# Mutating a minibinder against an archaeal flavoprotein

The target is an archaeal flavoprotein: MRTNERKIAWGITGAGAFLKECIDLISSFPADKIDVFLSKAGEEVVKIYKLWDRIKGYNLILDKSASSPSCGLFYSGAYSVLIVAPATSNTVAKMVYGIADSLITNIFAQSGKAGIPSIVLPTDVDEGLVSFSPSGKKIVLRRRRIDEENILKLKEMDNVTVVDSVRELKKLLEGLL

The starting minibinder is: RYLDVSAEDESPLGVAARSLARNFDGIPSDEDVRIDISQYPPDATDEELLDAFVAIIEINDFD

The two are predicted to dock like this:
């Protein structure tokens, strides 16, 4: 079975950094090729930034409870890759310590156990430290030492690729599809 | 001084306020919320409040 016949699972977490670029990239794919998973905070920032209309035509899986199961899809062969982009530092921390108490961290754990590769764009890379409010006001974020350490741990995980930009993410996606 | 936000308010400010209430006070996103905004200038516009709330969301790295 060719992996490019399966769908992409794309998790969005609660960051403004990279958000519009990620949604632009999602929008370049047909709606039947991507399922969009929204953390509670991810759903909120997509709405805050007025980007909901860009993704509402996709199959959207919302985080309605911390234990909402989507586990059958990752074991049934529905997905060839999991993307988590943007990934907040809180999400990355949970990923590296195996905490699976939210939709996005649940599907990350499931993808790892199912041997499905994942690509993660953390917000605490250099390009992600400057974000803009919906009105365009600059927000300068600081990377803590623990944020750096957690990204390094993430890079060490089996079947996980960490990217530093949406450009790099796009290149990897084009190589897989 | 308070900002009152209905559970059905889908404006950016309304969504941001409910996000803060959910993360800091544990209030479900399907409930009305009341946010104490006394720390902000009395003439703060909705846009200025939104910018402040979004900065808090971004700094706290919610899930």
């Amino acid at each position: 079975m060719r992996t490019n016949e399966r769908k992409i699972a794309w998790g969005i977490t609660g960051a403004g950094a990279f958000l519009k670029e990620c949604i632009d990239l999602i929008s370049s794919f047909p709606a039947d090729k991507i399922d969009v998973f929204l953390s509670k905070a991810g759903e909120e920032v997509v709405k805050i930034y007025k980007l909901w209309d860009r993704i509402k035509g996709y199959n959207l899986i919302l985080d309605k409870s911390a234990s909402s199961p989507s586990c059958g899809l990752f074991y049934s062969g529905a997905y060839s890759v999991l993307i988590v982009a943007p990934a907040t530092s809180n999400t990355v921390a949970k990923m590296v310590y195996g905490i699976a108490d939210s939709l996005i961290t649940n599907i990350f754990a499931q993808s790892g156990k199912a041997g499905i590769p994942s690509i993660v764009l953390p917000t605490d890379v250099d390009e992600g430290l400057v974000s803009f409010s919906p009105s365009g006001k600059k927000i300068v974020l600081r990377r803590r030492r623990i944020d750096e350490e957690n990204i390094l741990k993430l890079k060490e995980m089996d079947n996980v690729t960490v990217v530093d930009s949406v450009r790099e993410l796009k290149k990897l996606l084009e190589g897989l599809l | 001084r308070y900002l009152d936000v209905s559970a059905e308010d889908e404006s950016p400010l309304g969504v941001a306020a409910r996000s803060l209430a959910r993360n800091f006070d544990g209030i479900p996103s399907d409930e009305d919320v009341r946010i104490d905004i006394s720390q902000y200038p009395p003439d703060a516009t909705d846009e200025e409040l939104l910018d402040a709330f979004v900065a808090i969301i971004e700094i706290n790295d919610f899930d």

All structures and binding effects here are computer predictions, not measurements.

## Lysine at 55, glycine at 61

The binder's Ala55 grazes the target's Ile139, and its Asp61 hydrogen-bonds to the target's Ser89 near the like-charged Asp124. What happens with lysine in place of Ala55 and glycine in place of Asp61?

The modelled interface improves, and this mutant becomes the working design. Lys55 remains peripheral, while Gly61 forms backbone hydrogen bonds with the target's Thr88 and Asn90. Glycine's flexibility may allow this, though neither mutation is tested alone.

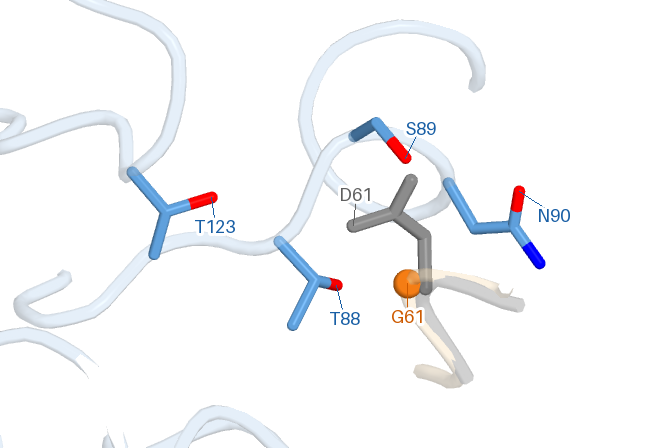
Glycine (orange) in place of Asp61 (gray), with the target's Thr88, Ser89 and Asn90 (blue). Dashes in these pictures mark polar contacts in a single prediction; a bond that most other predictions lack is treated as absent in the text.

## Aspartate at 58

Glu58 lies against the target's Ala15, Gly16, Ile139 and Leu141 and hydrogen-bonds to the Gly16 backbone. Does aspartate in place of Glu58 matter?

The prediction is essentially unchanged, so glutamate stays. The shorter acid keeps only the hydrogen bond, suggesting that the packing is dispensable here.

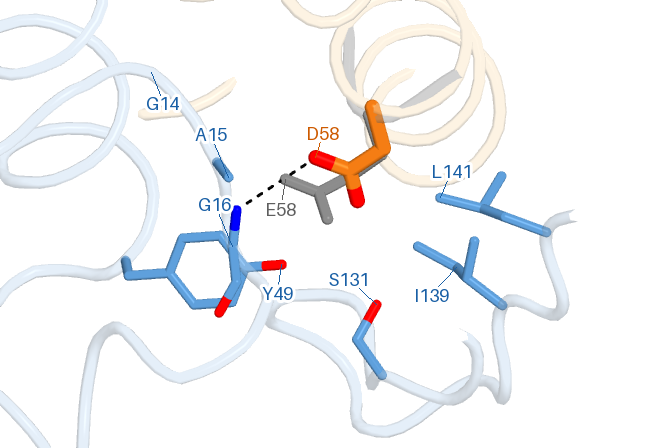
Aspartate in place of Glu58, near the target's Ala15, Gly16 and Ile139.

## Isoleucine at 15

In the binder's first helix, Val15 rests on the target's Glu44, Lys47 and Ile48. How does isoleucine in place of Val15 fare?

It comes out ahead in the prediction and is kept. Isoleucine touches the same residues, and its extra carbon probably covers their nonpolar parts more fully.

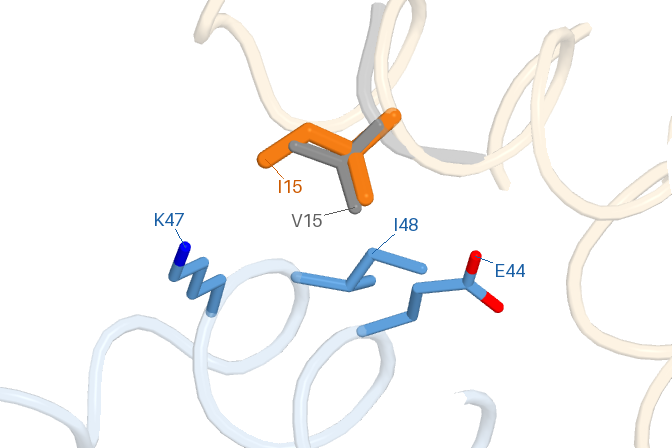
Isoleucine in place of Val15, with the target's Glu44, Lys47 and Ile48.

## Glutamine at 19, leucine at 58

Ser19 hydrogen-bonds to the target's Glu44, and Glu58 to the backbone of the target's Gly16 and Ala17. What about glutamine in place of Ser19 and leucine in place of Glu58?

The mutant is computed to be about level and is not adopted. Gln19 keeps its bond and reaches the target's Ala41, while Leu58 only packs against the target's Ala15 and Gly16. Gains and losses may cancel.

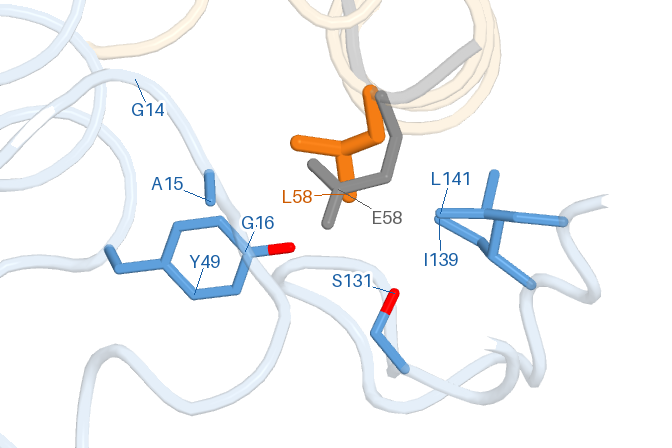
Leucine in place of Glu58, beside the target's Ala15 and Gly16.

## Arginine at 57, aspartate at 61

Ile57, in the second helix, skims the target's Gly14, Val45 and Ile48, while Gly61 bonds to the target's Thr88 and Asn90. What follows from arginine in place of Ile57 and aspartate in place of Gly61?

This mutant is expected to be a stronger binder, and both mutations carry forward. Arg57 forms a salt bridge with the target's Glu44, bonds to the Ala41 backbone and packs against Ile48. The restored Asp61 pairs with the target's Arg144, despite the nearby Asp124 and Asp147. Either new charge pair could contribute.

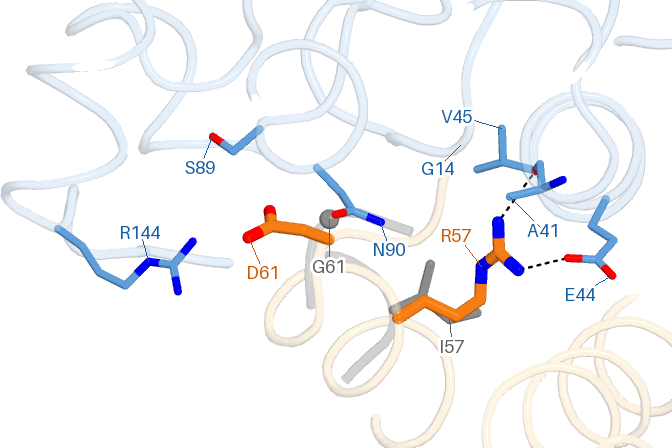
Arginine in place of Ile57 and aspartate in place of Gly61, with the target's Ala41, Glu44 and Arg144.

## Asparagine at 58

Glu58 now touches the target's Ala15 and bonds to the Gly16 backbone. What does asparagine in place of Glu58 do?

It is expected to hurt and is dropped. Asn58 merely brushes the target's Ile139 and Leu141, and Asp61 loses its salt bridge. Offering neither a hydrogen bond nor firm packing may be the problem.

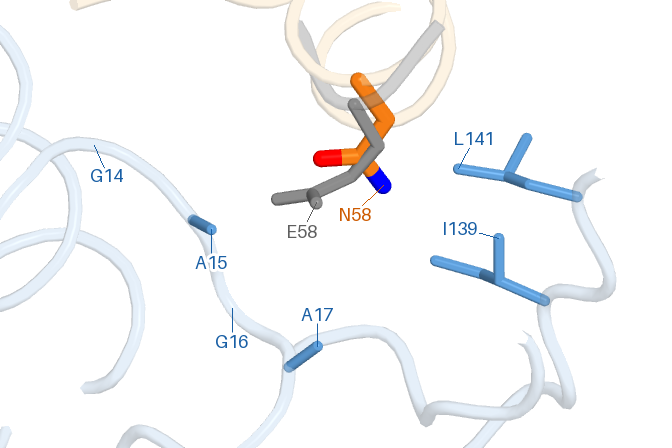
Asparagine in place of Glu58, near the target's Gly16, Ile139 and Leu141.

## Lysine at 57, histidine at 62

Arg57 engages the target's Ala41, Glu44 and Ile48, while Phe62 rests on Ala41 and bonds through its backbone to the target's Thr88. How do lysine in place of Arg57 and histidine in place of Phe62 compare?

The modelled interface deteriorates sharply, and the pair is discarded. Lys57 keeps the salt bridge but misses the Ala41 backbone, His62 makes only faint contact, and the binder shifts on the target. Both mutations plausibly loosen the hold around Ala41.

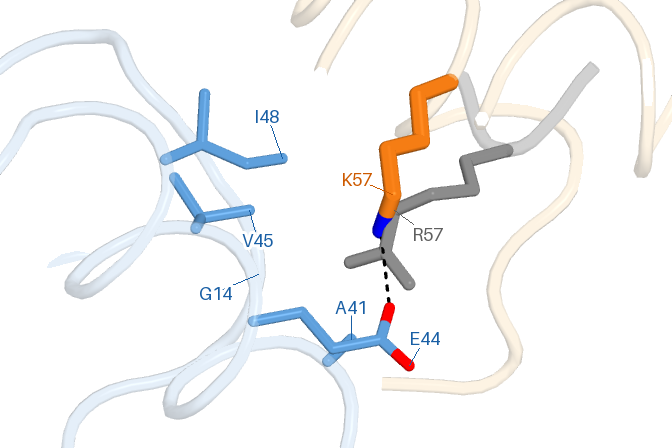
Lysine in place of Arg57, with the target's Ala41, Glu44 and Ile48.

## Isoleucine at 58

Glu58 still contacts the target's Ala15 and Gly16. What changes with isoleucine in place of Glu58?

The prediction hardly moves, so glutamate remains. Ile58 packs against the target's Gly16, Ile139 and Leu141, perhaps making up for the lost hydrogen bond.

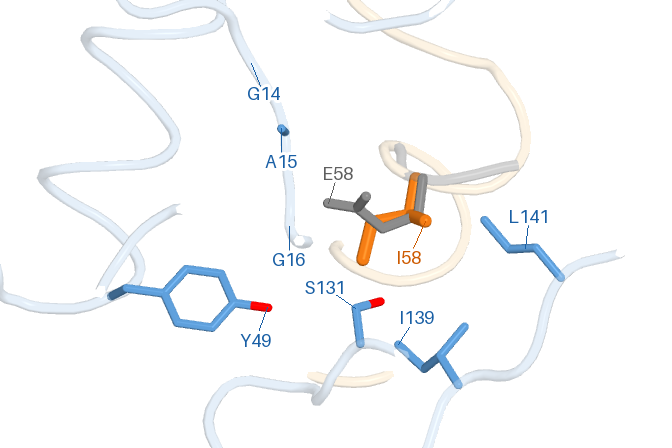
Isoleucine in place of Glu58, with the target's Gly16, Ile139 and Leu141.

## Phenylalanine at 16

The binder's Ala16 sits against the target's Ile48. What is the effect of phenylalanine in place of Ala16?

It is computed to be highly unfavorable and is rejected. No reliable binding arrangement emerges, so there are no contacts to interpret, but the ring may simply be too bulky.

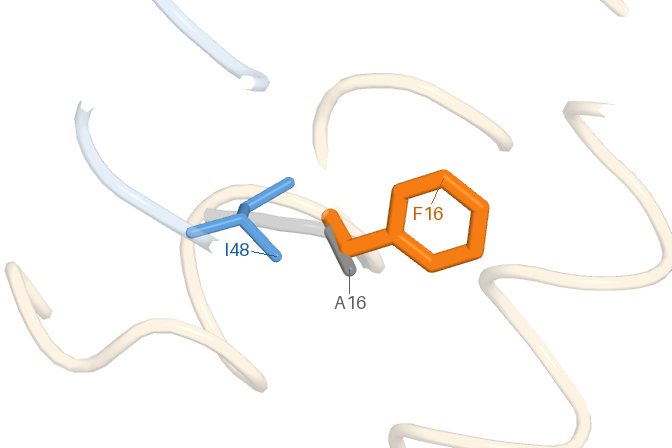
Phenylalanine in place of the binder's Ala16, by the target's Ile48.

## Glutamate at 15, lysine at 57

Ile15 and Arg57 both contact the target's Glu44 and Ile48. Where do glutamate in place of Ile15 and lysine in place of Arg57 leave the design?

It comes out far behind in the prediction, and neither mutation is kept. Glu15 loses contact with Glu44, possibly through charge repulsion, and Lys57 again lacks the bond to the target's Ala41 backbone. Either could be responsible.

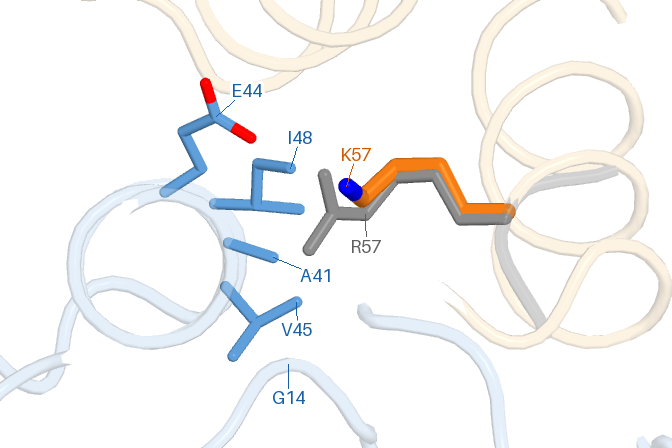
Lysine in place of Arg57, near the target's Ala41 and Glu44.

## Glutamine at 15, valine at 16

The binder's Ile15 and Ala16 share the target's Ile48, and Ile15 also covers the target's Glu44 and Lys47. What comes of glutamine in place of Ile15 and valine in place of Ala16?

The mutant is expected to be a weaker binder and is set aside. Both residues still touch Ile48, but Gln15 leaves Glu44, and the binder's Pro12 leaves Ile48. Polarity at 15 or crowding at 16 could explain it.

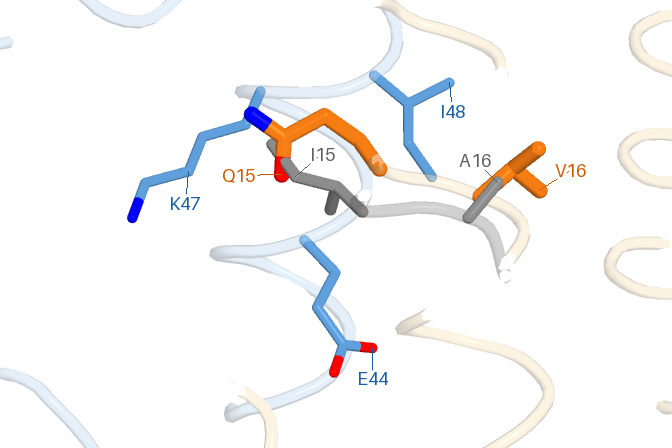
Glutamine in place of Ile15 and valine in place of Ala16, with the target's Glu44, Lys47 and Ile48.

## Isoleucine at 62

In the binder's tail, Phe62 contacts the target's Ala41 and Thr88. How does isoleucine in place of Phe62 perform?

It is computed to be unfavorable, so phenylalanine stays. Ile62 scarcely reaches either residue, and Asp63 loses a backbone bond to the target's Gly14. The large, nonpolar ring probably helps seat the tail.

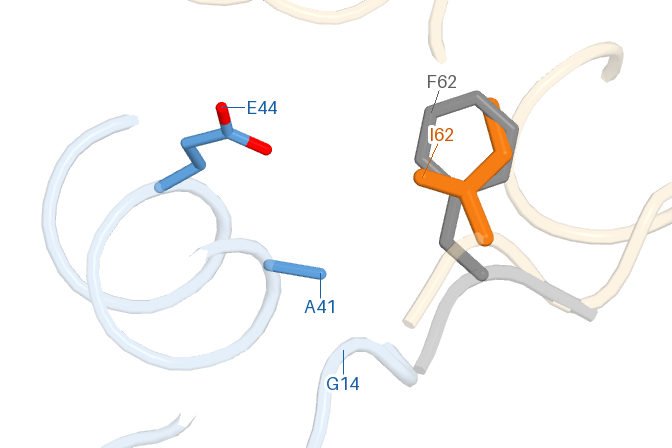
Isoleucine in place of Phe62, near the target's Gly14 and Ala41.

## Histidine at 58 and 61

Glu58 bonds to the target's Gly16, and Asp61 pairs with the target's Arg144. What results from histidine in place of both Glu58 and Asp61?

The pair is expected to hurt greatly and is dropped. His58 bonds to the target's Ser131 and packs against Ile139 and Leu141, while His61 bonds to the target's Ser89. The former bonds are gone, but the contacts do not clearly explain so large a loss.

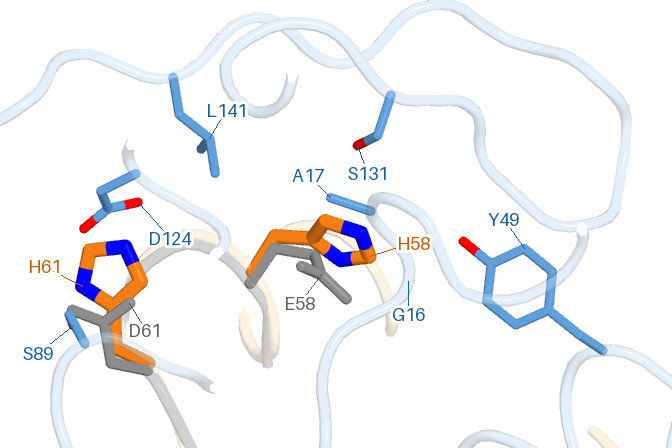
Histidines in place of Glu58 and Asp61, with the target's Ser89, Ser131 and Leu141.

## Methionine at 22, leucine at 54

Arg22 packs against the target's Lys40 and forms a salt bridge with Glu44, while Val54 touches the target's Pro134. What happens with methionine in place of Arg22 and leucine in place of Val54?

The modelled interface deteriorates badly, and the working design stands. Uncharged Met22 keeps only the Lys40 contact. Leu54 additionally reaches the target's Ile48 and Ser133, but the binder's Ala16 and Leu50 lose their packing. Lost charge, crowding or both may be at work.

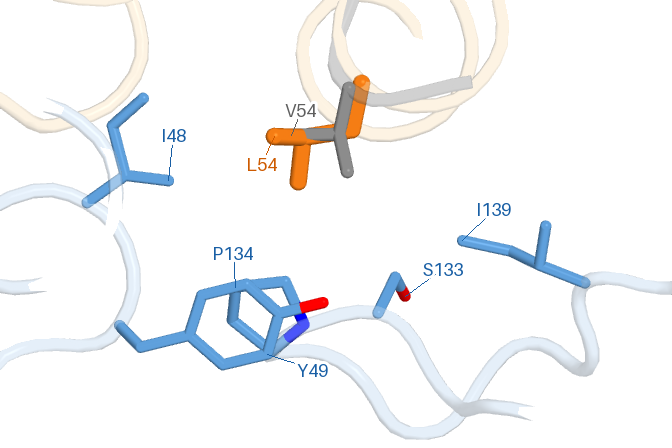
Leucine in place of Val54, with the target's Ile48, Ser133 and Pro134.

## Serine at 12, threonine at 47

Pro12 leans on the target's Ile48 and Lys50, and the binder's Glu47 on the target's Ser135. How do serine in place of Pro12 and threonine in place of Glu47 fare?

Together they are expected to help, giving a new working design. Ser12 packs against Ile48 and hydrogen-bonds to its backbone, which proline cannot do, and the binder's Glu10 gains a backbone bond to Lys50. Thr47 only grazes Ser135. The new bonds are a plausible cause, though the two mutations are not separated.

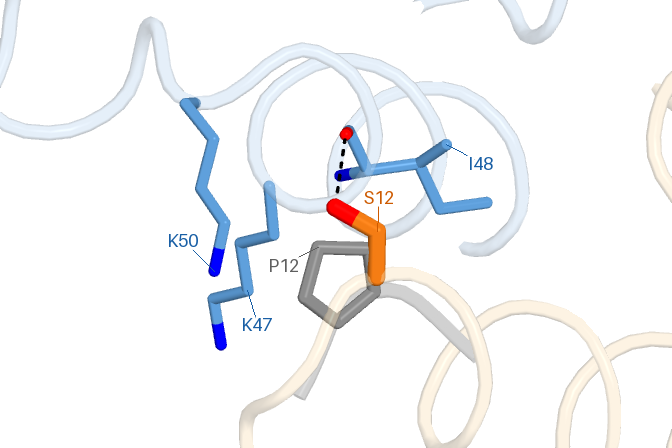
Serine in place of Pro12, with the target's Ile48 and Lys50.

## Proline at 57, glutamine at 63

Arg57 contacts the target's Gly14, Ala41, Glu44 and Ile48. The terminal Asp63 bonds to the target's Gly14, Ser39 and Asn90 and pairs with Lys94. What about proline in place of Arg57 and glutamine in place of Asp63?

The mutant is expected to be a much weaker binder and is discarded. Pro57 makes no lasting contact and may distort the helix, while Gln63 trades the Lys94 salt bridge for a hydrogen bond. Losing two charge pairs is likely costly.

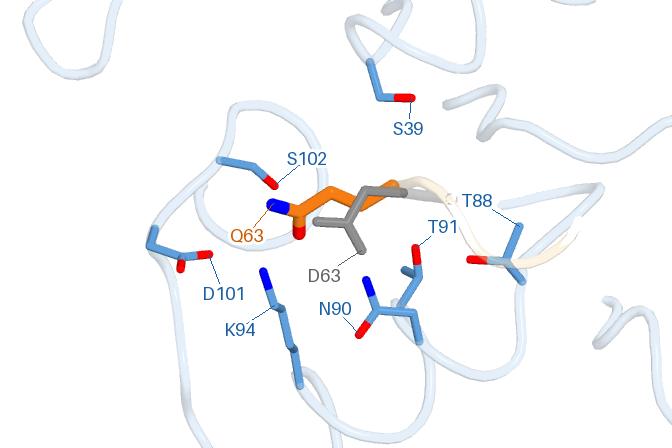
Glutamine in place of Asp63, with the target's Ser39, Asn90 and Lys94.

## Lysine at 22

Arg22 spans the target's Lys40 and Glu44. Does lysine in place of Arg22 make a difference?

It comes out behind in the prediction, so arginine stays. Lys22 keeps the salt bridge but loses the Lys40 packing, suggesting that arginine's broad, flat tip matters as well as its charge.

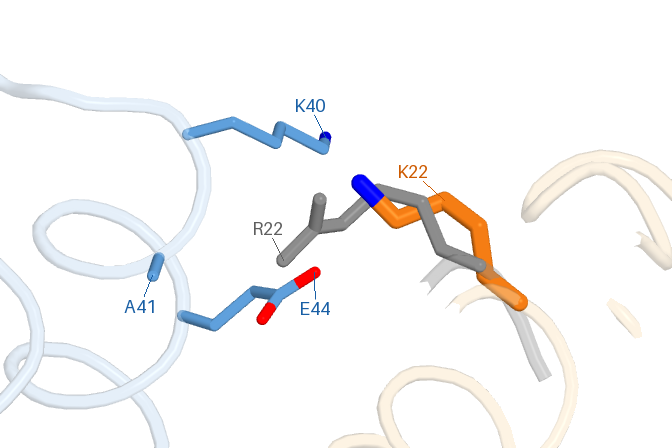
Lysine in place of Arg22, with the target's Lys40 and Glu44.

## What this target wants

The best design carries Ser12, Ile15, Thr47, Lys55 and Arg57, with Asp61 back as it began. It comes out far ahead of the start in the prediction, with a confidently modelled interface: RYLDVSAEDESSLGIAARSLARNFDGIPSDEDVRIDISQYPPDATDTELLDAFVKIREINDFD

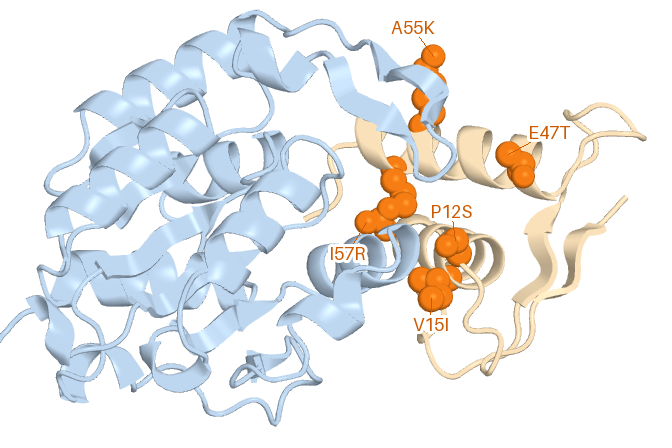
The final complex, with the target pale blue, the binder pale orange and side chains that differ from the start as orange spheres.

Around the target's Ile48, the predictions favor nonpolar isoleucine at binder position 15, small alanine at 16 and, tentatively, a hydrogen-bonding serine at 12. For the target's Glu44 they favor arginines at 22 and 57, which add packing or backbone bonds to their charge.

In the tail, they favor phenylalanine at 62 against the target's Ala41 and, less certainly, aspartates at 61 and 63 facing the target's Arg144 and Lys94. The binder's Leu50, Asp51 and Val54 hold the target's Ser133 to Lys137 stretch, though none is tested alone. Position 58 appears to accept an acid or a branched nonpolar residue.

The predictions argue against bulk at 16, lysine at 22, asparagine at 58 and isoleucine at 62. Polar residues at 15, lysine or proline at 57, and histidines at 58, 61 or 62 also look unfavorable, but are seen only in paired mutations.